# Fitting a minibinder to a cupin surface

How does a small helical protein grip a surface where exposed hydrophobic side chains lie among charged groups and polar loops? It has to cover the greasy patches without stranding polar atoms away from water. Here a 92-residue minibinder faces that problem on an (S)-ureidoglycine aminohydrolase cupin domain-containing protein from Pseudomonadota. All structures and outcomes below are computed predictions, plausible but untested by experiment.

Target sequence: MVSLDSFKDLAGIKMGAFKPKPTTLTEGQEESAQTLWSSPDGLTNIGVWECTPGRFTADRTSAGEYCHIIKGRATVRNEDGSTPREIGPGDLLVLPQGWKGEWEIHEHMRKLYVISPSS

Starting binder: ESEALRRFKEMDERLYEALERGVSQEEAMRAYREERDRYLGSIEAGRVTDEDVEAMEERVRETNPEGVDPDIRVARGVAQNEFMRRLERLRQ

Structure prediction before any mutation:
């Protein structure tokens, strides 16, 4: 029998302790993540993430990411500054594997993420 | 615990520490892969047992949702899976 996992009320999931964002460009910026599901090989991970206002760099060399924004607002752009995208509640952002760039969080954000390497 | 398993864990821990300090994934993965290639180029793969490989697989499956940045967790998983695939090719 195959067991099905489901997760309700993503906006209400309790987050763990907030910690400094390692790649932050803004003194005092913090993040928190709560993993909901991991594939048996550990390569696909699904969870919720929060981050305080500020800028940080991100690197998707190892895996792509799908982001569904639950609350907050941000601007995301490529490493060279091109292709800015404003995102907010209800939006989906796709970061392909290999992407590098910058996030600027304008309002405290929560997102559902799915991170998985491409085949 | 065999030397292969010990090195597998130590390399993962070094990768984790670099990513936690904010080293870019590209740079951290490059360093990991260089160390991996040096190690795997120096071992007798036939001496690595099925039990060692099973222990490596178990480490990959272990979850630590508290305190581990999702990006870092996935990068570690990719690195460990690449190591195991290279090792298996050598064990042929």
């Amino acid at each position: 029998m195959v067991s099905l996992d489901s997760f309700k009320d993503l906006a209400g999931i309790k987050m763990g302790a907030f910690k400094p964002k390692p790649t932050t460009l803004t003194e005092g910026q913090e993040e928190s993540a709560q993993t909901l599901w991991s594939s048996p090989d550990g390569l696909t991970n699904i969870g919720v993430w929060e981050c305080t206002p500020g800028r940080f760099t991100a690197d998707r060399t190892s895996a792509g990411e799908y982001c569904h924004i639950i609350k907050g607002r941000a601007t995301v752009r490529n490493e060279d500054g091109s292709t800015p995208r404003e995102i907010g509640p209800g939006d989906l952002l796709v970061l392909p594997q290999g992407w590098k760039g910058e996030w600027e969080i304008h309002e405290h954000m929560r997102k559902l993420y799915v991170i998985s390497p491409s085949s | 615990e065999s030397e292969a398993l010990r090195r597998f864990k130590e390399m993962d821990e070094r990768l984790y520490e670099a990513l936690e300090r904010g080293v870019s994934q590209e740079e951290a993965m490059r360093a990991y892969r260089e160390e991996r290639d040096r190690y795997l180029g120096s071992i007798e793969a036939g001496r690595v047992t099925d039990e060692d490989v099973e222990a490596m697989e178990e480490r990959v499956r272990e979850t630590n949702p508290e305190g581990v940045d999702p990006d870092i967790r996935v990068a570690r998983g990719v690195a460990q899976n690449e190591f195991m695939r290279r090792l298996e090719r050598l064990r042929q």

Each candidate edits the current lead, initially this starting binder. Residues belong to the binder unless marked as the target's.

## Helix 4 and its surroundings

Should E20→M + V74→G + N81→H be considered a downgrade?

Prediction: No, a large upgrade, and it becomes the current lead. In helix 1, M20 settles against target P22, which glutamate only grazed. In helix 4, G74 gives up valine's packing against target N45 and I115, while H81 stays on target L43 but loses a hydrogen bond to the backbone of target D41. Better hydrophobic cover or less crowding may help, though no edit is isolated.

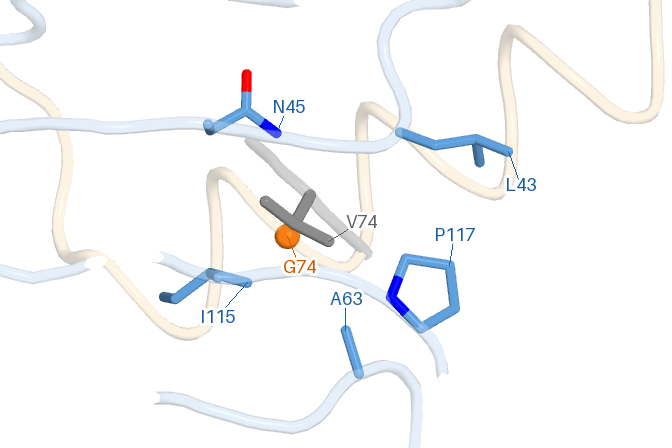
V74→G, with the old side chain gray, the new residue orange, and target L43, N45, A63, I115 and P117 blue. The close-ups each come from a single predicted structure, whose polar contacts are dashed; the discussion ignores those that don't recur across predictions.

How does T63→Y + P65→N + D69→I affect affinity?

Prediction: Not discernibly, so the lead stands. Positions 63 and 65 lose marginal contacts, and the pose shifts. Loop residue 69 trades its salt bridge with target K21 for packing against target P22. It also sheds a negative charge near target E31, which may offset the loss.

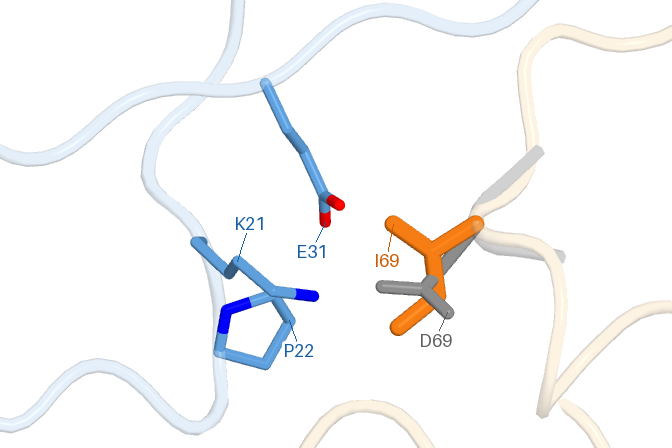
D69→I beside target K21, P22 and E31.

What happens to binding with D71→L + R73→T?

Prediction: It likely drops sharply. In the lead, D71 pairs with target R60 and hydrogen-bonds to the backbone of target D59, while R73 bonds to target S38 and N45. The candidate cannot be placed reliably, suggesting that at least one of these helix 4 positions anchors it.

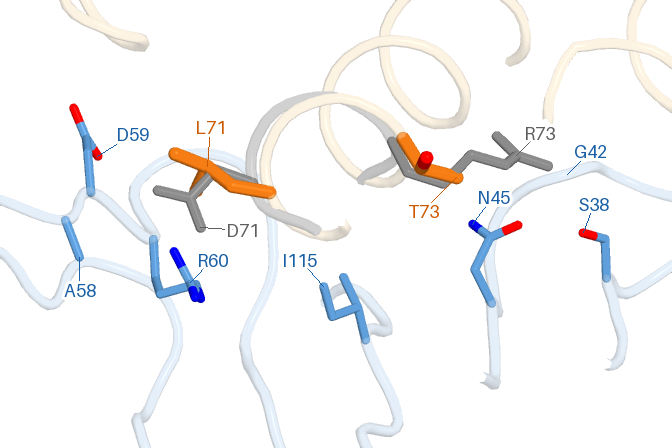
D71→L + R73→T with target S38, N45, D59 and R60.

Which way does affinity move with P70→V?

Prediction: Downward. At the start of helix 4, proline rests against target W49 and Y113. Valine keeps the tyrosine and reaches target I115 but loses the tryptophan. Proline's compact ring probably suits this aromatic surface better.

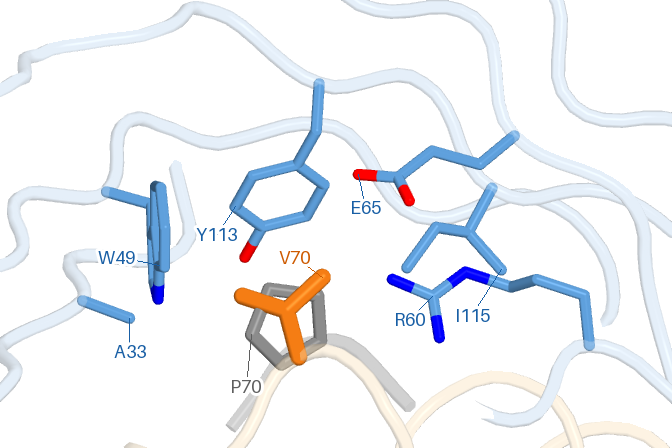
P70→V near target W49, Y113 and I115.

Is E66→A + P70→A a downgrade from the current lead?

Prediction: Yes. In helix 3, A66 gains packing against target Q34, but A70 leaves the aromatic pair, and R73 loses its hydrogen bonds. This fits a preference for proline, although either edit could contribute.

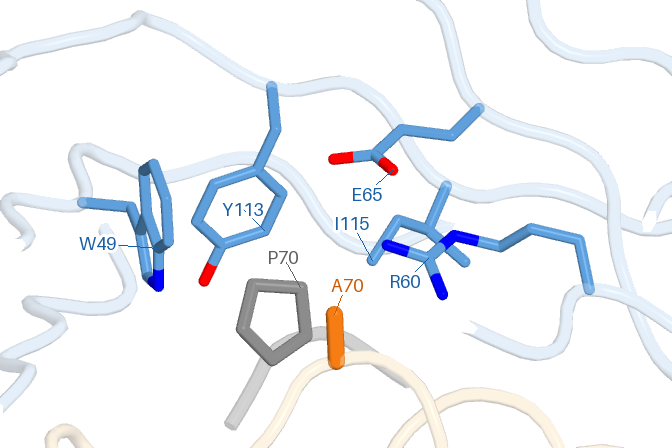
P70→A near target W49, R60, Y113 and I115.

What effect does A75→N have on affinity?

Prediction: Affinity decreases. The helix 4 asparagine hydrogen-bonds to target S62, which alanine scarcely reached. However, Q25 loses its bonds to that serine, and D71 its bond to target D59. The new interaction seems to displace more useful ones.

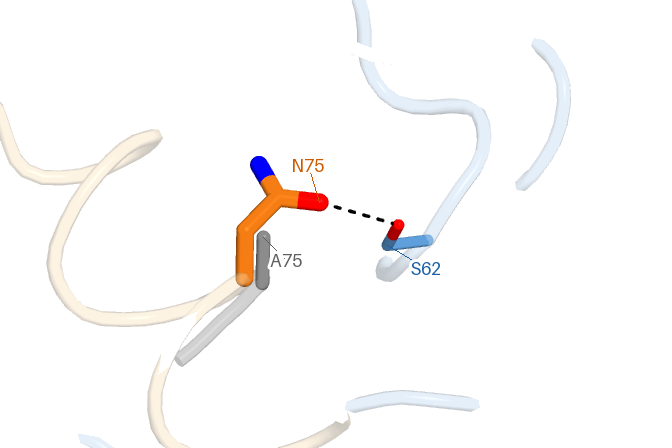
A75→N beside target S62.

What becomes of binding with R61→S + R73→K + G77→A?

Prediction: It likely goes down. Positions 61 and 77 remain peripheral. K73 lies against target T35 and N45 without arginine's hydrogen bonds, and D71 again loses its bond to target D59. No single edit can be blamed.

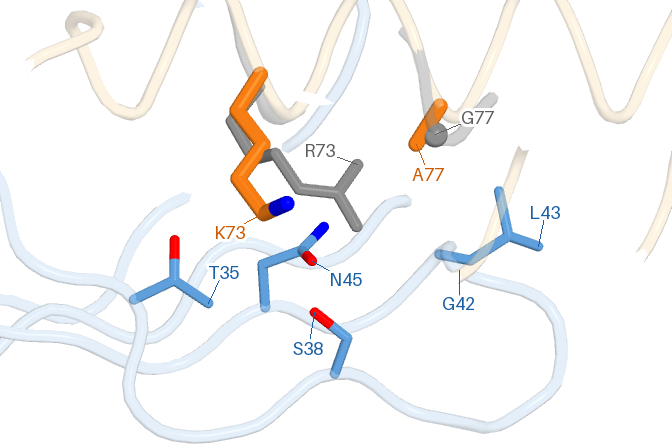
R73→K + G77→A with target T35, S38, G42, L43 and N45.

## Helices 3 and 4 along the target's strands

Where does affinity go with E66→M?

Prediction: Downward. Glutamate only brushes target G16, A33 and Q34, and methionine finds no lasting partner. N64 even gains hydrogen bonds, so the contacts do not explain the decline.

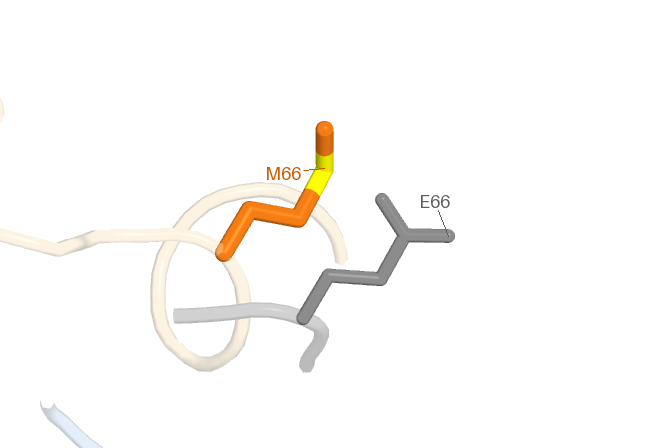
E66→M, with the old binder laid onto the new pose and no target residue close enough to draw.

Should R73→L count as a downgrade?

Prediction: No, essentially a lateral move, and it is not kept. Leucine gives up the hydrogen bonds to target S38 and N45, still lies against the latter, and adds target Y113. Hydrophobic packing can apparently stand in for arginine's polar contacts.

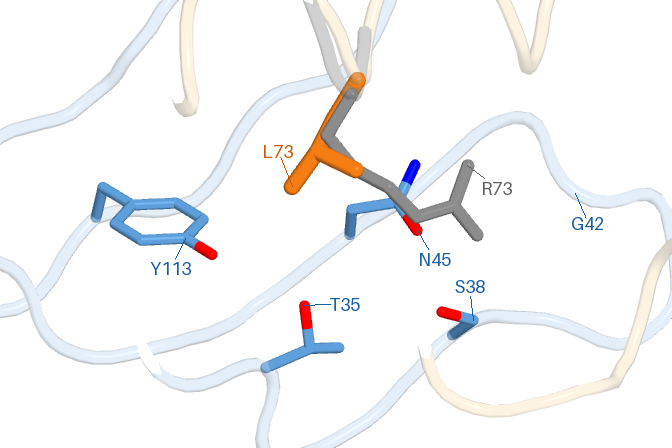
R73→L near target S38, N45 and Y113.

How does affinity respond to V60→H + E66→G + G77→A?

Prediction: There is no discernible effect, and the lead stays. In helix 3, H60 and G66 turn glancing contacts into hydrogen bonds with the backbones of target D41 and A33, respectively. A77 remains marginal. The new bonds may only repay the cost of displacing water.

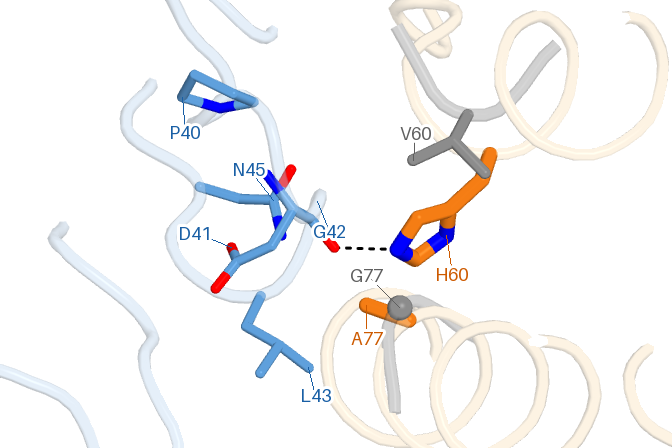
V60→H + G77→A with target P40, D41, G42, L43 and N45.

What happens to binding with P65→Q?

Prediction: It likely goes up, making this the current lead. Residue 65 hardly touches the target either way, but the backbones of N64 and Q25 gain hydrogen bonds to target T35 and D59, respectively, while R73 loses its own. Removing proline may let helix 3 settle more favorably.

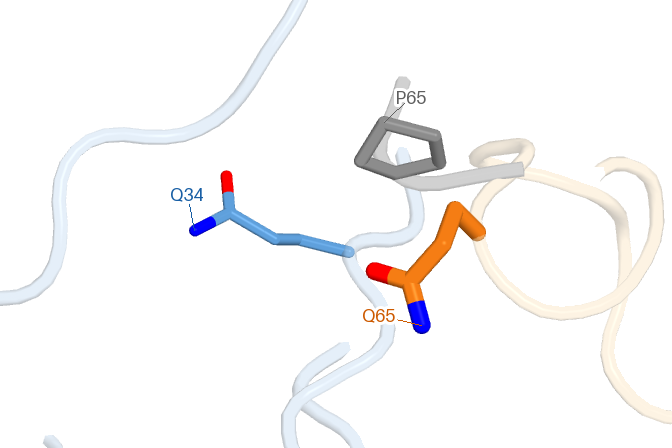
P65→Q beside target Q34.

Which direction does affinity take with G77→Q + V78→H + H81→F?

Prediction: Steeply downward. Q77 adds hydrogen bonds to target G42 and N45, and F81 covers target G42 as well as L43, but H78 loses valine's contact with target P117. Enlarging three side chains on one face of helix 4 may spoil a close fit.

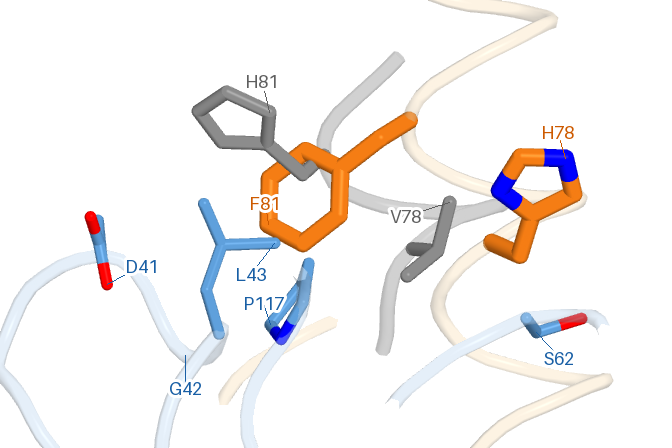
V78→H + H81→F near target G42, L43, S62 and P117.

Is E66→K + G74→N + H81→D a step down?

Prediction: Yes, a large one. K66 has no stable partner, and D81 puts a charge against hydrophobic target L43. Unlike glycine, N74 hydrogen-bonds to target L43 and N45, but V78 comes off target P117. Crowding or a poorly solvated charge could be responsible.

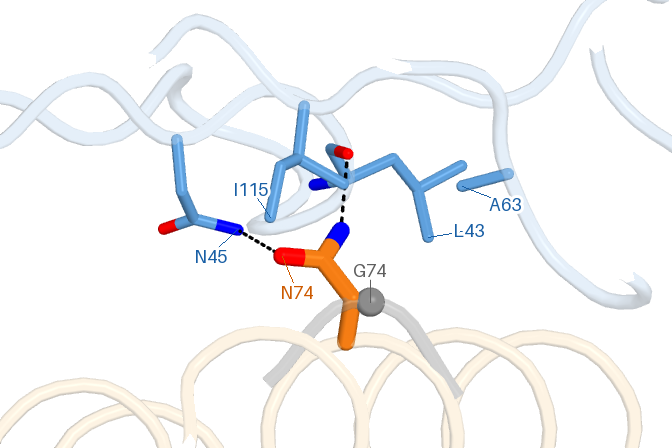
G74→N among target L43, N45, A63 and I115.

## The start of helix 2 and the central interface

What does L19→G + S24→R + R73→M do to affinity?

Prediction: Nothing discernible, so the lead is unchanged. Position 19 stays peripheral, loop residue R24 gains a salt bridge with target E79 but nears positive target K100, and M73 reaches target Y113 as P70 leaves it. Gains and losses may cancel.

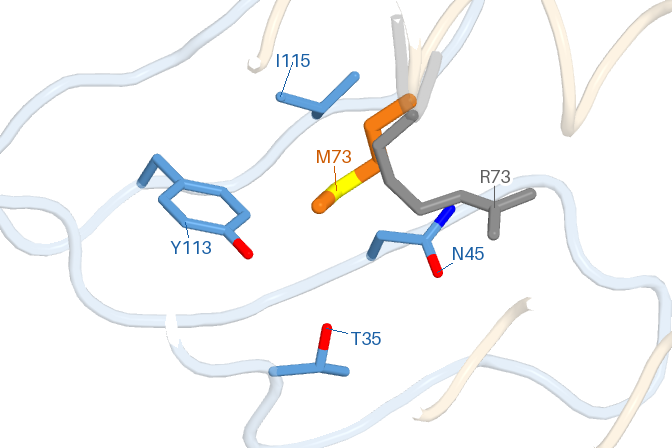
R73→M near target T35, N45, Y113 and I115.

How does binding fare with Q25→Y + N64→Y + P70→W?

Prediction: It likely falls steeply, and no dependable complex emerges. In the lead, Q25 bonds to target D59 and S62, N64 meets target T35 and S38, and P70 nestles against the aromatic pair. Large rings probably overfill at least one site.

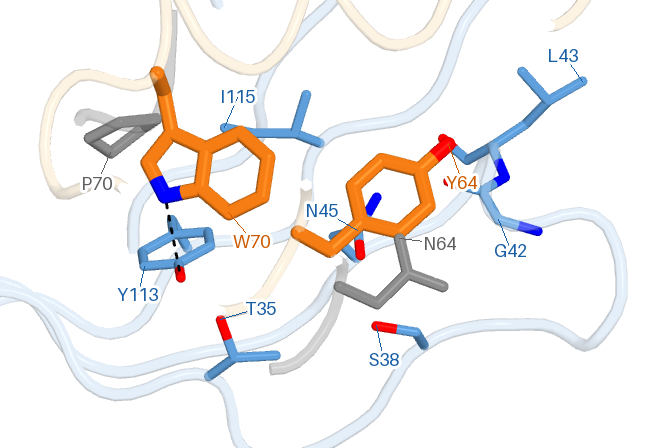
N64→Y + P70→W with target T35, S38, Y113 and I115.

Which way does Q25→K + D71→I + R73→Y send affinity?

Prediction: Far downward, with no trustworthy pose. Isoleucine cannot reproduce D71's salt bridge to target R60, lysine lacks Q25's hydrogen-bonding amide, and tyrosine brings a rigid ring to the position facing target N45. Any of these could matter.

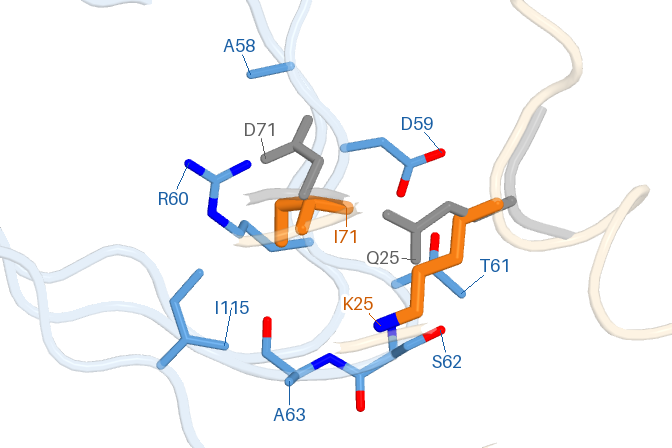
D71→I + Q25→K, laid onto the earlier design's pose, with target D59, R60, T61 and S62.

Should Q25→N + R73→L be considered a downgrade?

Prediction: No, an upgrade, and it becomes the current lead. The shorter N25 gives up glutamine's bonds to the target backbone, but still engages target D59 and S62 and adds a hydrogen bond to target T61. L73 adds packing against target Y113. Since R73→L alone is neutral in an earlier lead, the gain plausibly comes from N25 or the combination.

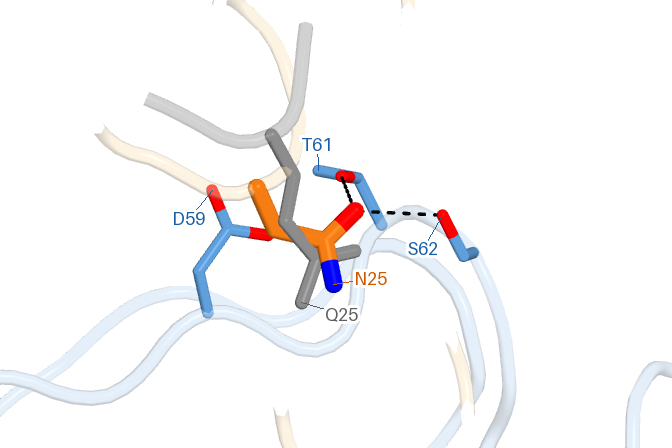
Q25→N beside target D59, T61 and S62.

## The whole interface

The best design overall carries E20→M + Q25→N + P65→Q + R73→L + V74→G + N81→H. Its interface is confidently modelled, and it is predicted to bind far better than the start.

Final binder: ESEALRRFKEMDERLYEALMRGVSNEEAMRAYREERDRYLGSIEAGRVTDEDVEAMEERVRETNQEGVDPDILGARGVAQHEFMRRLERLRQ

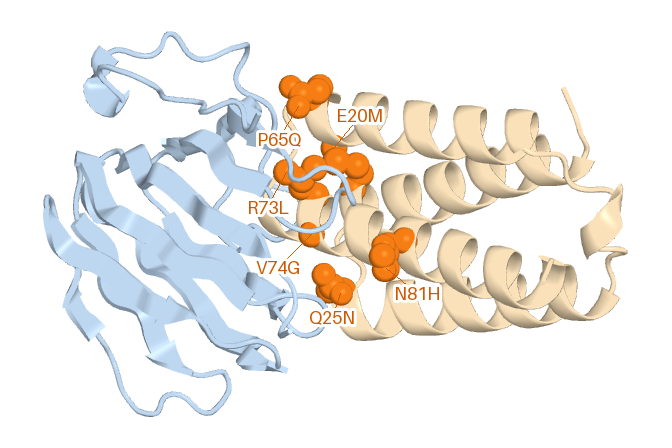
The final complex, with the target pale blue, the binder pale orange, and side chains that differ from the start as orange spheres.

What does this target want from a binder?

The predictions favor a polar grip on target residues 59–62: a short amide at binder position 25 and an aspartate at 71 paired with target R60, with E26 bridging to target K100 alongside. Next to this they favor compact packing, with P70 against target W49 and Y113, and leucine at 73, where arginine also serves. M20, V78 and H81 cover target P22, P117 and L43, respectively, although M20, G74 and H81 are supported only as a group. At 65, glutamine is preferred to proline.

They argue against replacing P70, competing for target S62 from position 75, and combinations that remove D71 or add bulk at 74, 77 and 78. An added hydrogen bond is not enough to raise predicted affinity, so check what it costs the neighboring contacts.